Substitutions in a nanobody against a Mesorhizobium helix-turn-helix protein

The surface this nanobody covers is a largely hydrophobic helix face and its neighboring residues on a helix-turn-helix type 11 domain-containing protein from Mesorhizobium. Every structure and outcome here comes from computation, not from experiment.

Target sequence: MPGLREAKTFEVLTALGDHEVTTAQKLAARVKVSERTIYRYIRDLRSAGAPILSEAGLGYQLRKRGSSNG

Starting nanobody: QVQLQESGGGLVQAGGSLRLSCAASGRTDSLNIMGWFRQAPGKEREFVTAINLSVGIANYADSVKGRFTISRDNAKNTAYLQMNSLKPEDTAVYYCAGLEKGATNYRDKPAYWGQGTQVTVSS

Backbone model:
Amino acid sequence: MPGLREAKTFEVLTALGDHEVTTAQKLAARVKVSERTIYRYIRDLRSAGAPILSEAGLGYQLRKRGSSNG
Amino acid sequence: QVQLQESGGGLVQAGGSLRLSCAASGRTDSLNIMGWFRQAPGKEREFVTAINLSVGIANYADSVKGRFTISRDNAKNTAYLQMNSLKPEDTAVYYCAGLEKGATNYRDKPAYWGQGTQVTVSS
Repeated sequence: MPGLREAKTFEVLTALGDHEVTTAQKLAARVKVSERTIYRYIRDLRSAGAPILSEAGLGYQLRKRGSSNG
Repeated sequence: QVQLQESGGGLVQAGGSLRLSCAASGRTDSLNIMGWFRQAPGKEREFVTAINLSVGIANYADSVKGRFTISRDNAKNTAYLQMNSLKPEDTAVYYCAGLEKGATNYRDKPAYWGQGTQVTVSS
């Protein structure tokens, strides 16, 4: 079950670690996969419990657990 | 900027368990990821596991999955590696490693390294 997809999925989580809004296009370029693959990785991360927010037309943002508005 | 200090290594019989700790100090609020690499004699350093400090999601090398568990205590700036069902093949120097927020790739280029702790698994 883990393996190649799990490794690249963790890279997407890593790229969201600054908690900034990041587009699927930028994530795809950073991780060197297609945008379609990014959508699948985001789905997998959410299933694993990552609190990833989607902003229509803007991208994805990882929310800190227990973080206040900052 | 960030200092990492491992502890908990030692000698253990095959099938046994050890728990490693890695305490971070300095600018620890800049850390995104903590984890472990290992290096056996005559081999290249290899990835073992990492945990995202914000959300607690971990990644494991296939060779340790199901036997090793990484966890973190953010209040203590410490990561833990519980190693169960140890095999002689797990014998290595274990290095704690860290990656700052904004960096992209933990497996290839961690920014900070501890000095290592020896784990020896005898048959």

Numbering runs sequentially along each chain, without an antibody scheme. Initially, the nanobody's CDR1 and CDR2 loops lie over target Phe10, Leu13 and Thr14, while its CDR3 reaches target Ala7. Each variant is built on and compared with the current lead, beginning with the starting nanobody. All substitutions are in the nanobody.

Problem: What happens when CDR1 asparagine 32 changes to aspartate?

Solution: The substitution is predicted to diminish binding and is dropped. Asn32 hydrogen-bonds to the backbone of target Thr14, whereas the variant cannot be placed reliably. Aspartate lacks the amide's hydrogen-bond donor, which may matter in this arrangement.

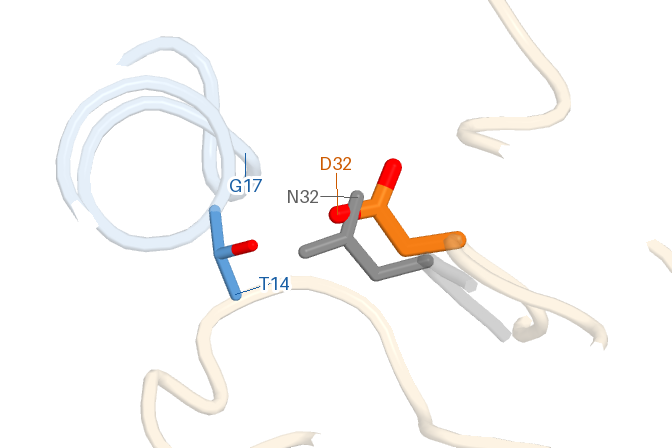
Asparagine 32 (gray, old) to aspartate (orange, new), with target Thr14 and Gly17 (blue). Only one of the repeated predictions is pictured each time, with dashes for its possible hydrogen bonds; the text goes by what most predictions agree on, which may be fewer bonds.

Problem: How does CDR2 respond to asparagine 52 to phenylalanine plus serine 54 to asparagine?

Solution: This variant is expected to be a weaker binder and is set aside. In the lead, Asn52 rests on target Leu13, and Ser54 grazes target His19 and Arg65. No dependable binding arrangement emerges afterward. A ring may crowd position 52, though either substitution could be responsible.

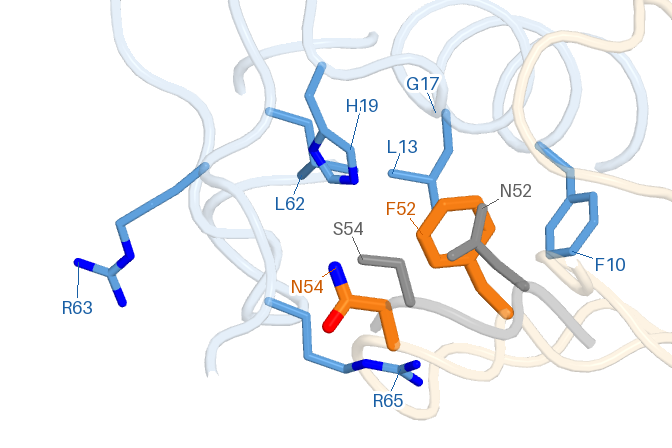
Asparagine 52 to phenylalanine and serine 54 to asparagine, with target residues including Leu13, His19 and Arg65.

Problem: What does asparagine 59 to glutamine do in CDR2?

Solution: It is predicted to be tolerated, with essentially no change, so the lead stays. Both side chains lie against target Phe10, and the longer amide apparently adds nothing useful.

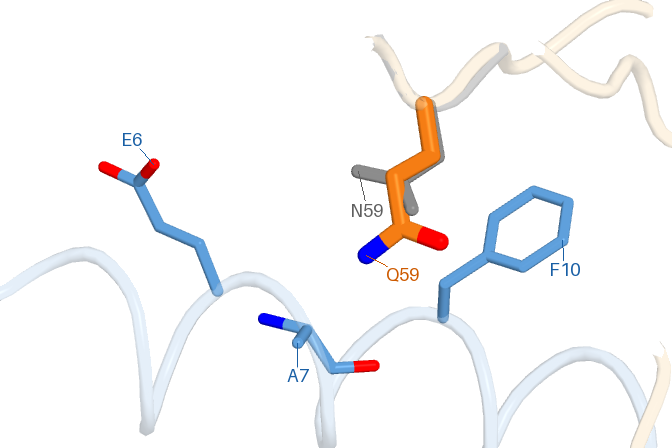
Asparagine 59 to glutamine, with target Glu6, Ala7 and Phe10.

Problem: What follows from serine 54 to glycine with alanine 58 to leucine, both in CDR2?

Solution: The pair is predicted to be very damaging and is discarded. Ser54 only brushes target His19 and Arg65, as Ala58 does target Phe10, yet the variant's placement becomes uncertain. Such light contacts do not explain the loss; altered loop shape might.

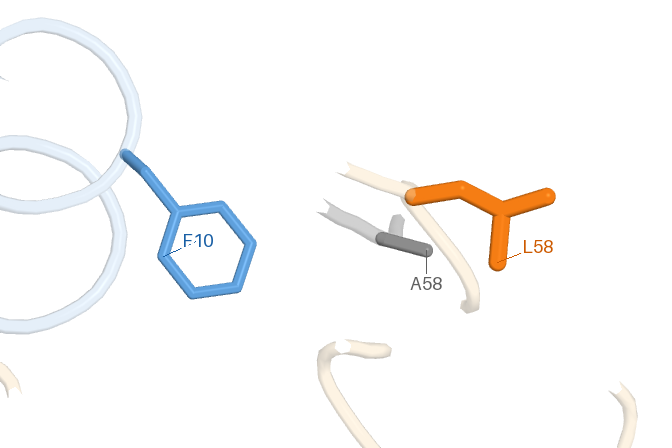
Alanine 58 to leucine, with target Phe10.

Problem: How does isoleucine 33 to threonine in CDR1 fare alongside asparagine 52 to serine in CDR2?

Solution: Together they are predicted to boost binding, and both enter the current lead. Thr33 keeps isoleucine's contact with target Phe10 but gives up target Thr14, while Ser52 stays against target Leu13. Nanobody Asn32 now meets target Gly17, and the CDR3 backbone forms hydrogen bonds from Gly102 to target Arg30 and from Ala103 to target Thr14. The smaller side chains may let CDR3 settle closer, although their contributions cannot be separated.

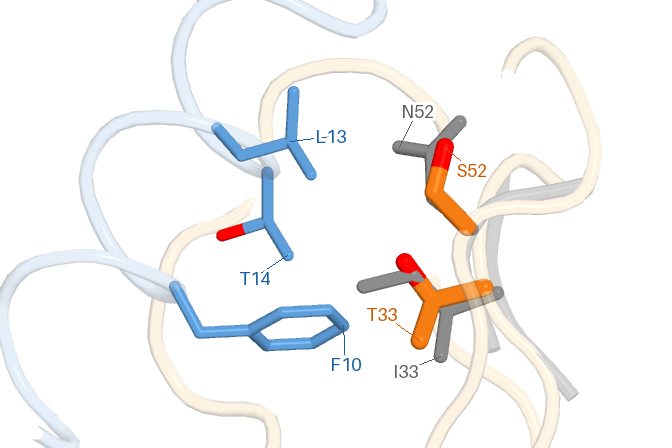
Isoleucine 33 to threonine and asparagine 52 to serine, with target Phe10, Leu13 and Thr14.

Problem: What is the effect of isoleucine 57 to tyrosine in CDR2?

Solution: It is predicted to destabilize the complex severely, so isoleucine stays. Ile57 nestles among target Leu13, Ala48 and Ala50, while the tyrosine variant has no trustworthy modelled position. This hydrophobic hollow probably suits a branched aliphatic group better than a rigid, polar-tipped ring.

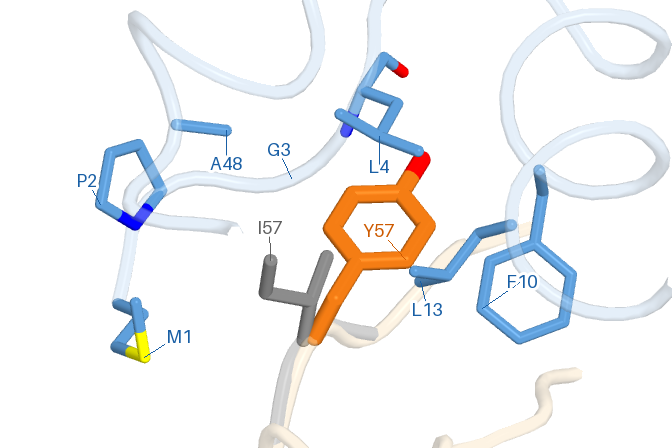
Isoleucine 57 to tyrosine, overlaid on the earlier design's pose, with target residues including Leu4, Phe10, Leu13 and Ala48.

Problem: What comes of serine 54 to phenylalanine in CDR2 with asparagine 105 to glycine in CDR3?

Solution: The combination is predicted to be advantageous and becomes the current lead. Where serine made only glancing contact, Phe54 lies against target His19, Leu62, Arg63, Lys64 and Arg65, whose long side chains offer nonpolar surface despite their charged tips. Asn105 had no consistent partner, but the Gly105 backbone hydrogen-bonds to target Glu11. Nanobody Gly102 also gains a backbone-to-backbone hydrogen bond with target Thr14. These gains seem to outweigh the loss of the contacts of Asn32 with target Gly17 and Val55 with target Pro51. Either substitution, or both, may drive the improvement.

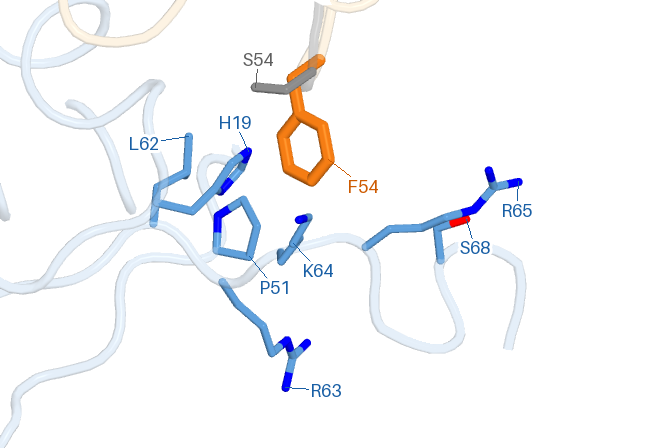
Serine 54 to phenylalanine, with target residues including His19, Leu62, Arg63, Lys64 and Arg65.

Problem: How does CDR3 take glycine 102 to valine plus tyrosine 106 to arginine?

Solution: A much weaker binder is expected, and neither is kept. In the lead, the Gly102 backbone bonds to target Thr14 and Arg30, and Tyr106 skims target Glu11. The variant cannot be positioned with confidence. Valine may obstruct the close backbone approach, though arginine could also contribute.

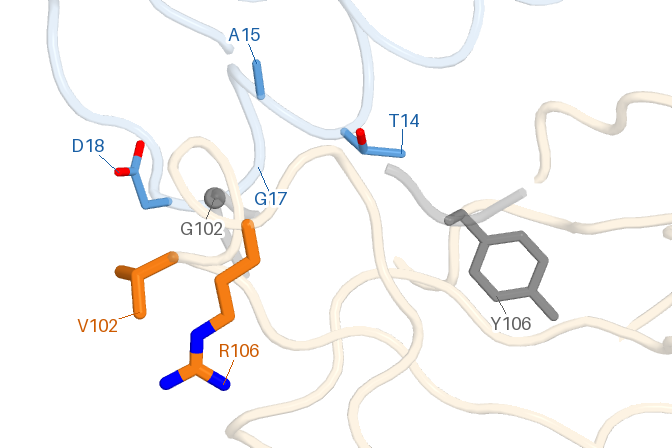
Glycine 102 to valine and tyrosine 106 to arginine, overlaid on the earlier design's pose, with target Thr14, Ala15, Gly17 and Asp18.

Problem: What results from threonine 33 to leucine in CDR1 with phenylalanine 54 to tryptophan in CDR2?

Solution: This is predicted to be very harmful, and the lead stands. Thr33 sits against target Phe10, and Phe54 against target His19 and the stretch from Leu62 to Arg65. With both enlarged, no convincing complex emerges, suggesting that at least one site has limited room.

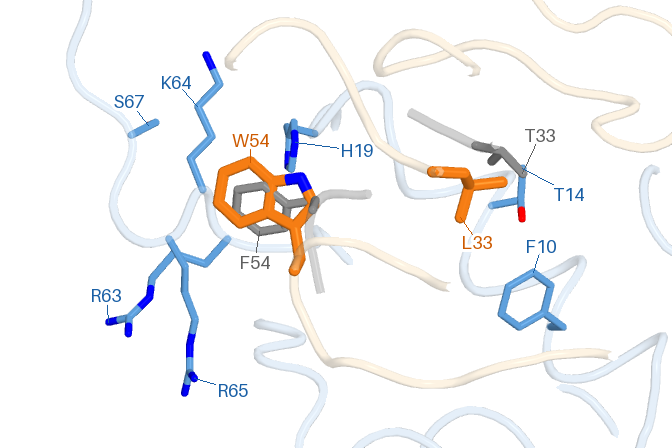
Threonine 33 to leucine and phenylalanine 54 to tryptophan, with target residues including Phe10, His19 and Arg65.

Problem: How do valine 55 to isoleucine in CDR2 and glycine 105 to asparagine in CDR3 perform together?

Solution: They are predicted to diminish binding sharply and are dropped. Ile55 retains target Leu13 but trades target Leu62 for target Ala50, and Asn105 loses the bond to target Glu11. Nanobody Leu99 gains contact with target Thr14, but Ser52 leaves target Leu13, Lys101 leaves target Asp18, and the Gly102 backbone bond to target Thr14 disappears. Both loops appear to be reseated.

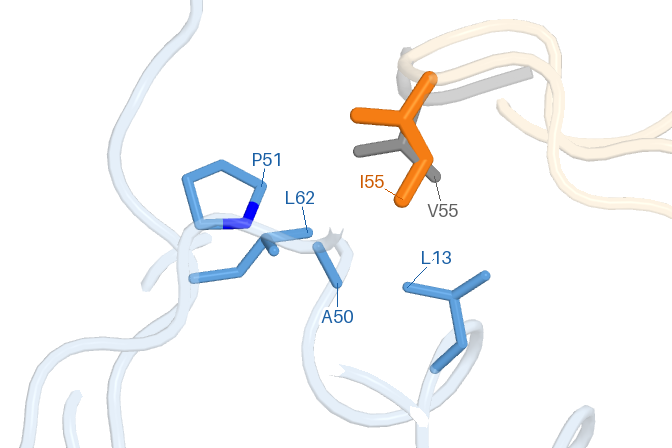
Valine 55 to isoleucine, with target Leu13, Ala50, Pro51 and Leu62.

Problem: What about phenylalanine 54 to tyrosine in CDR2 with arginine 107 to lysine in CDR3?

Solution: The pair is predicted to destabilize the complex greatly and is not adopted. Tyr54 adds hydrogen bonds to the backbone of target Arg63 and Arg65, and nanobody Asn32 bonds to the backbone of target Thr14. However, Lys107 hardly reaches target Ala7, where arginine rested, Lys101 leaves target Gly17 and Asp18, and Gly102 loses its bond to target Thr14. New hydrogen bonds apparently cannot make up for a loosened CDR3.

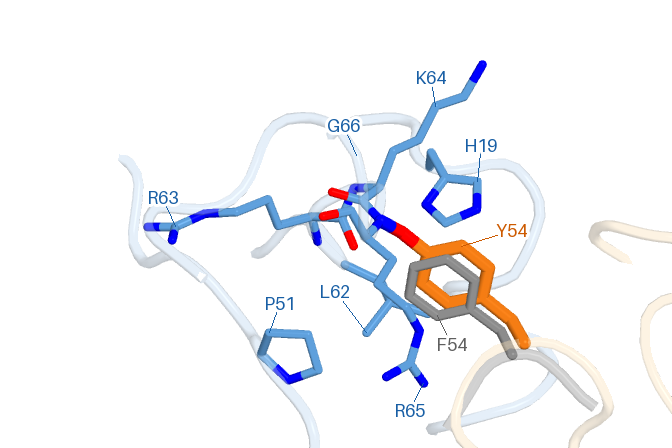
Phenylalanine 54 to tyrosine, with target residues including His19, Leu62, Arg63 and Arg65.

Problem: What happens with isoleucine 57 to histidine in CDR2 and glycine 102 to alanine in CDR3?

Solution: The result is predicted to be highly damaging, leaving the lead unchanged. Ile57 contacts target Leu4, Leu13, Ala48 and Ala50, and Gly102 bonds to target Thr14 and Arg30, but the variant's placement is unreliable. A polar ring in the hollow and a methyl group on the close-fitting backbone are both plausible causes.

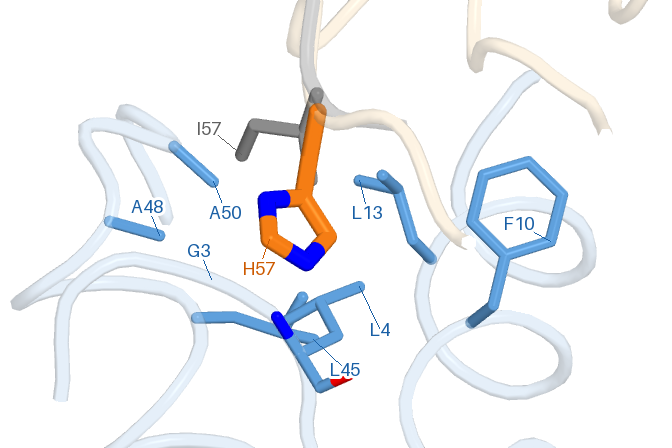
Isoleucine 57 to histidine, overlaid on the earlier design's pose, with target residues including Leu4, Leu13, Ala48 and Ala50.

Problem: What does aspartate 29 to serine do in CDR1?

Solution: It is predicted to diminish binding substantially, so aspartate remains. Neither residue consistently touches the target. Nanobody Asn32 and Leu99 gain contacts with target Thr14, while Gly102 loses its backbone bond there. The effect is presumably indirect, and the contacts do not reveal its route.

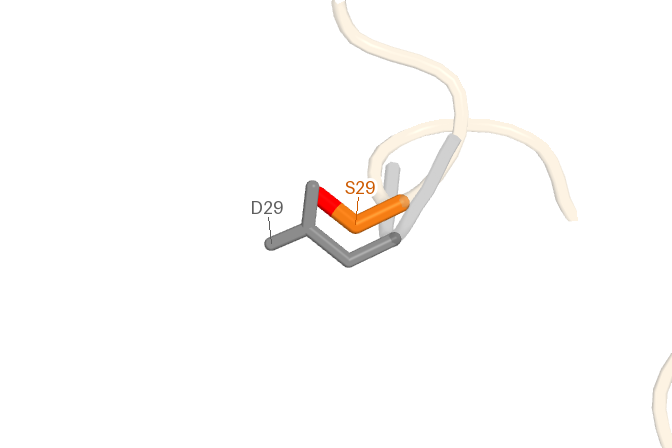
Aspartate 29 to serine, with no target residue near enough to draw.

Problem: How does threonine 104 to proline affect CDR3?

Solution: The variant is expected to be a far weaker binder and is discarded. Thr104 lies against target Ala15, whereas proline only grazes target Arg30. Nanobody Lys101 leaves target Gly17 and Asp18, and Gly102 loses its bond to target Thr14. Losing threonine's contact, or constraining the backbone, may pull the loop out of place.

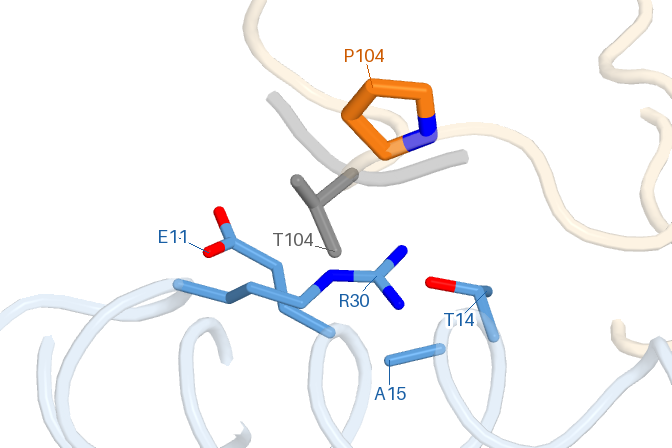
Threonine 104 to proline, with target Glu11, Thr14, Ala15 and Arg30.

Problem: What follows from serine 52 to asparagine in CDR2 with threonine 104 to serine in CDR3?

Solution: These are predicted to be strongly harmful, and neither is retained. Asn52 still meets target Leu13, but Ser104 gives up target Ala15 and merely brushes target Thr14 and Arg30. Nanobody Lys101 and Gly102 suffer the same losses as with proline. That parallel suggests threonine's methyl group helps seat the loop, though Asn52 may share responsibility.

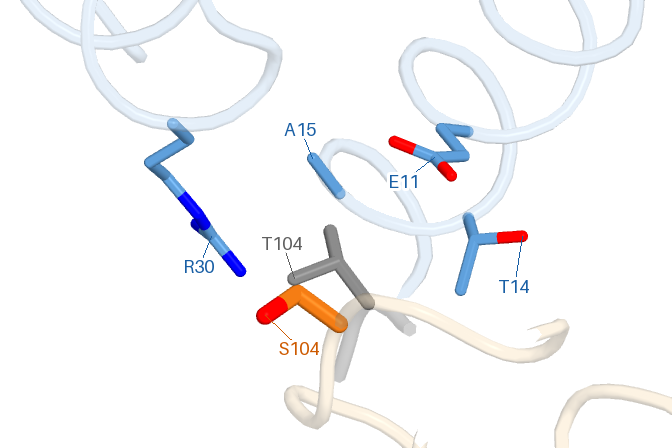
Threonine 104 to serine, with target Glu11, Thr14, Ala15 and Arg30.

Problem: What does CDR1 asparagine 32 to aspartate do in the current lead?

Solution: Here it is predicted to stabilize the complex, and it is carried forward. Both residues only skim target Gly17, but the backbone of nanobody Tyr106 gains a hydrogen bond to target Glu11. Unlike in the starting nanobody, Asn32 has no bond to target Thr14 to lose, which may explain the reversal. How aspartate influences CDR3 remains unclear.

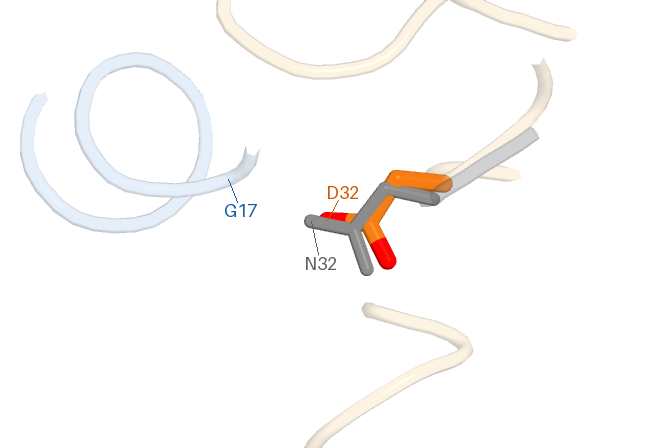
Asparagine 32 to aspartate, with target Gly17.

Problem: How does aspartate 32 to tyrosine in CDR1 fare with lysine 101 to leucine in CDR3?

Solution: The pair is predicted to be severely damaging and is dropped. In the lead, Asp32 lies near target Gly17 and Lys101 rests against target Asp18; the variant yields no dependable arrangement. Tyrosine may be too bulky, or leucine may forfeit a favorable attraction between opposite charges.

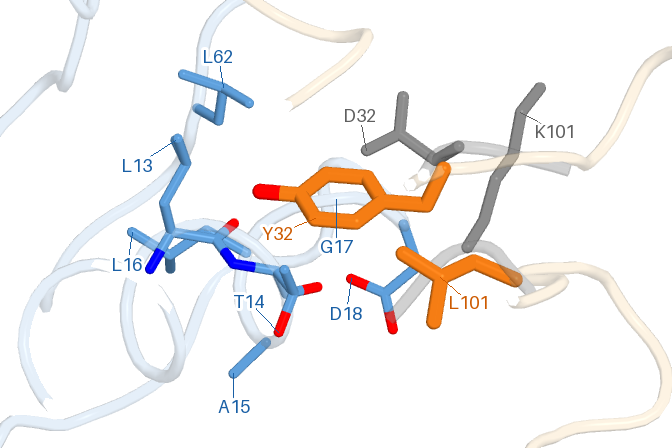
Aspartate 32 to tyrosine and lysine 101 to leucine, overlaid on the earlier design's pose, with target residues including Thr14, Gly17 and Asp18.

Problem: What comes of aspartate 32 to asparagine in CDR1 with glycine 105 to asparagine in CDR3?

Solution: A much weaker binder is expected, so the lead stays. Asn32 touches target Thr14 and Gly17 only lightly. Nanobody positions 105 and 106 lose their backbone bonds to target Glu11, and Gly102 loses its bond to target Thr14. The earlier return to Asn105 brought similar losses, suggesting that glycine permits a loop shape asparagine disfavors.

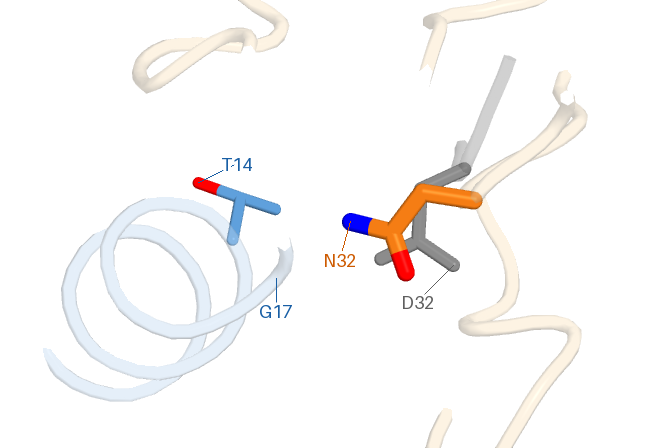
Aspartate 32 to asparagine, with target Thr14 and Gly17.

The best design overall carries Asp32, Thr33, Ser52, Phe54 and Gly105. It has a confidently modelled interface and is expected to be a far stronger binder than the starting nanobody.

Final nanobody: QVQLQESGGGLVQAGGSLRLSCAASGRTDSLDTMGWFRQAPGKEREFVTAISLFVGIANYADSVKGRFTISRDNAKNTAYLQMNSLKPEDTAVYYCAGLEKGATGYRDKPAYWGQGTQVTVSS

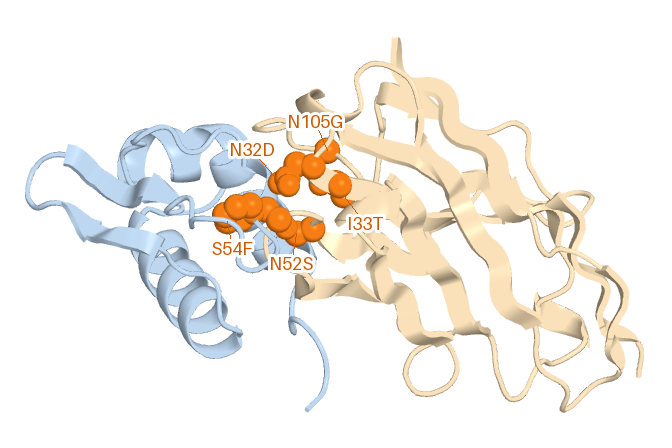
The whole final complex, with the target pale blue, the nanobody pale orange and side chains that differ from the start as orange spheres.

For this target, the predictions favor compact side chains over target Phe10 and Leu13: nanobody Thr33, Ser52 and Val55, with asparagine or glutamine at 59. They favor aliphatic Ile57 in the hydrophobic hollow and Phe54 against target His19 and Leu62 to Lys64. Asp32 helps only in the later setting.

They also favor a CDR3 backbone lying close enough to hydrogen-bond with target Glu11, Thr14 and Arg30. That fit goes with glycine at 102 and 105, Thr104 against target Ala15, Lys101 beside target Asp18 and Arg107 on target Ala7. They disfavor rings at 57, proline at 104 and serine at 29, and, on the evidence of paired substitutions, extra bulk at 33, 52, 54 or 102. Above all, they argue against disturbing the backbone bond between nanobody Gly102 and target Thr14, since every variant that loses it is predicted to bind far more weakly.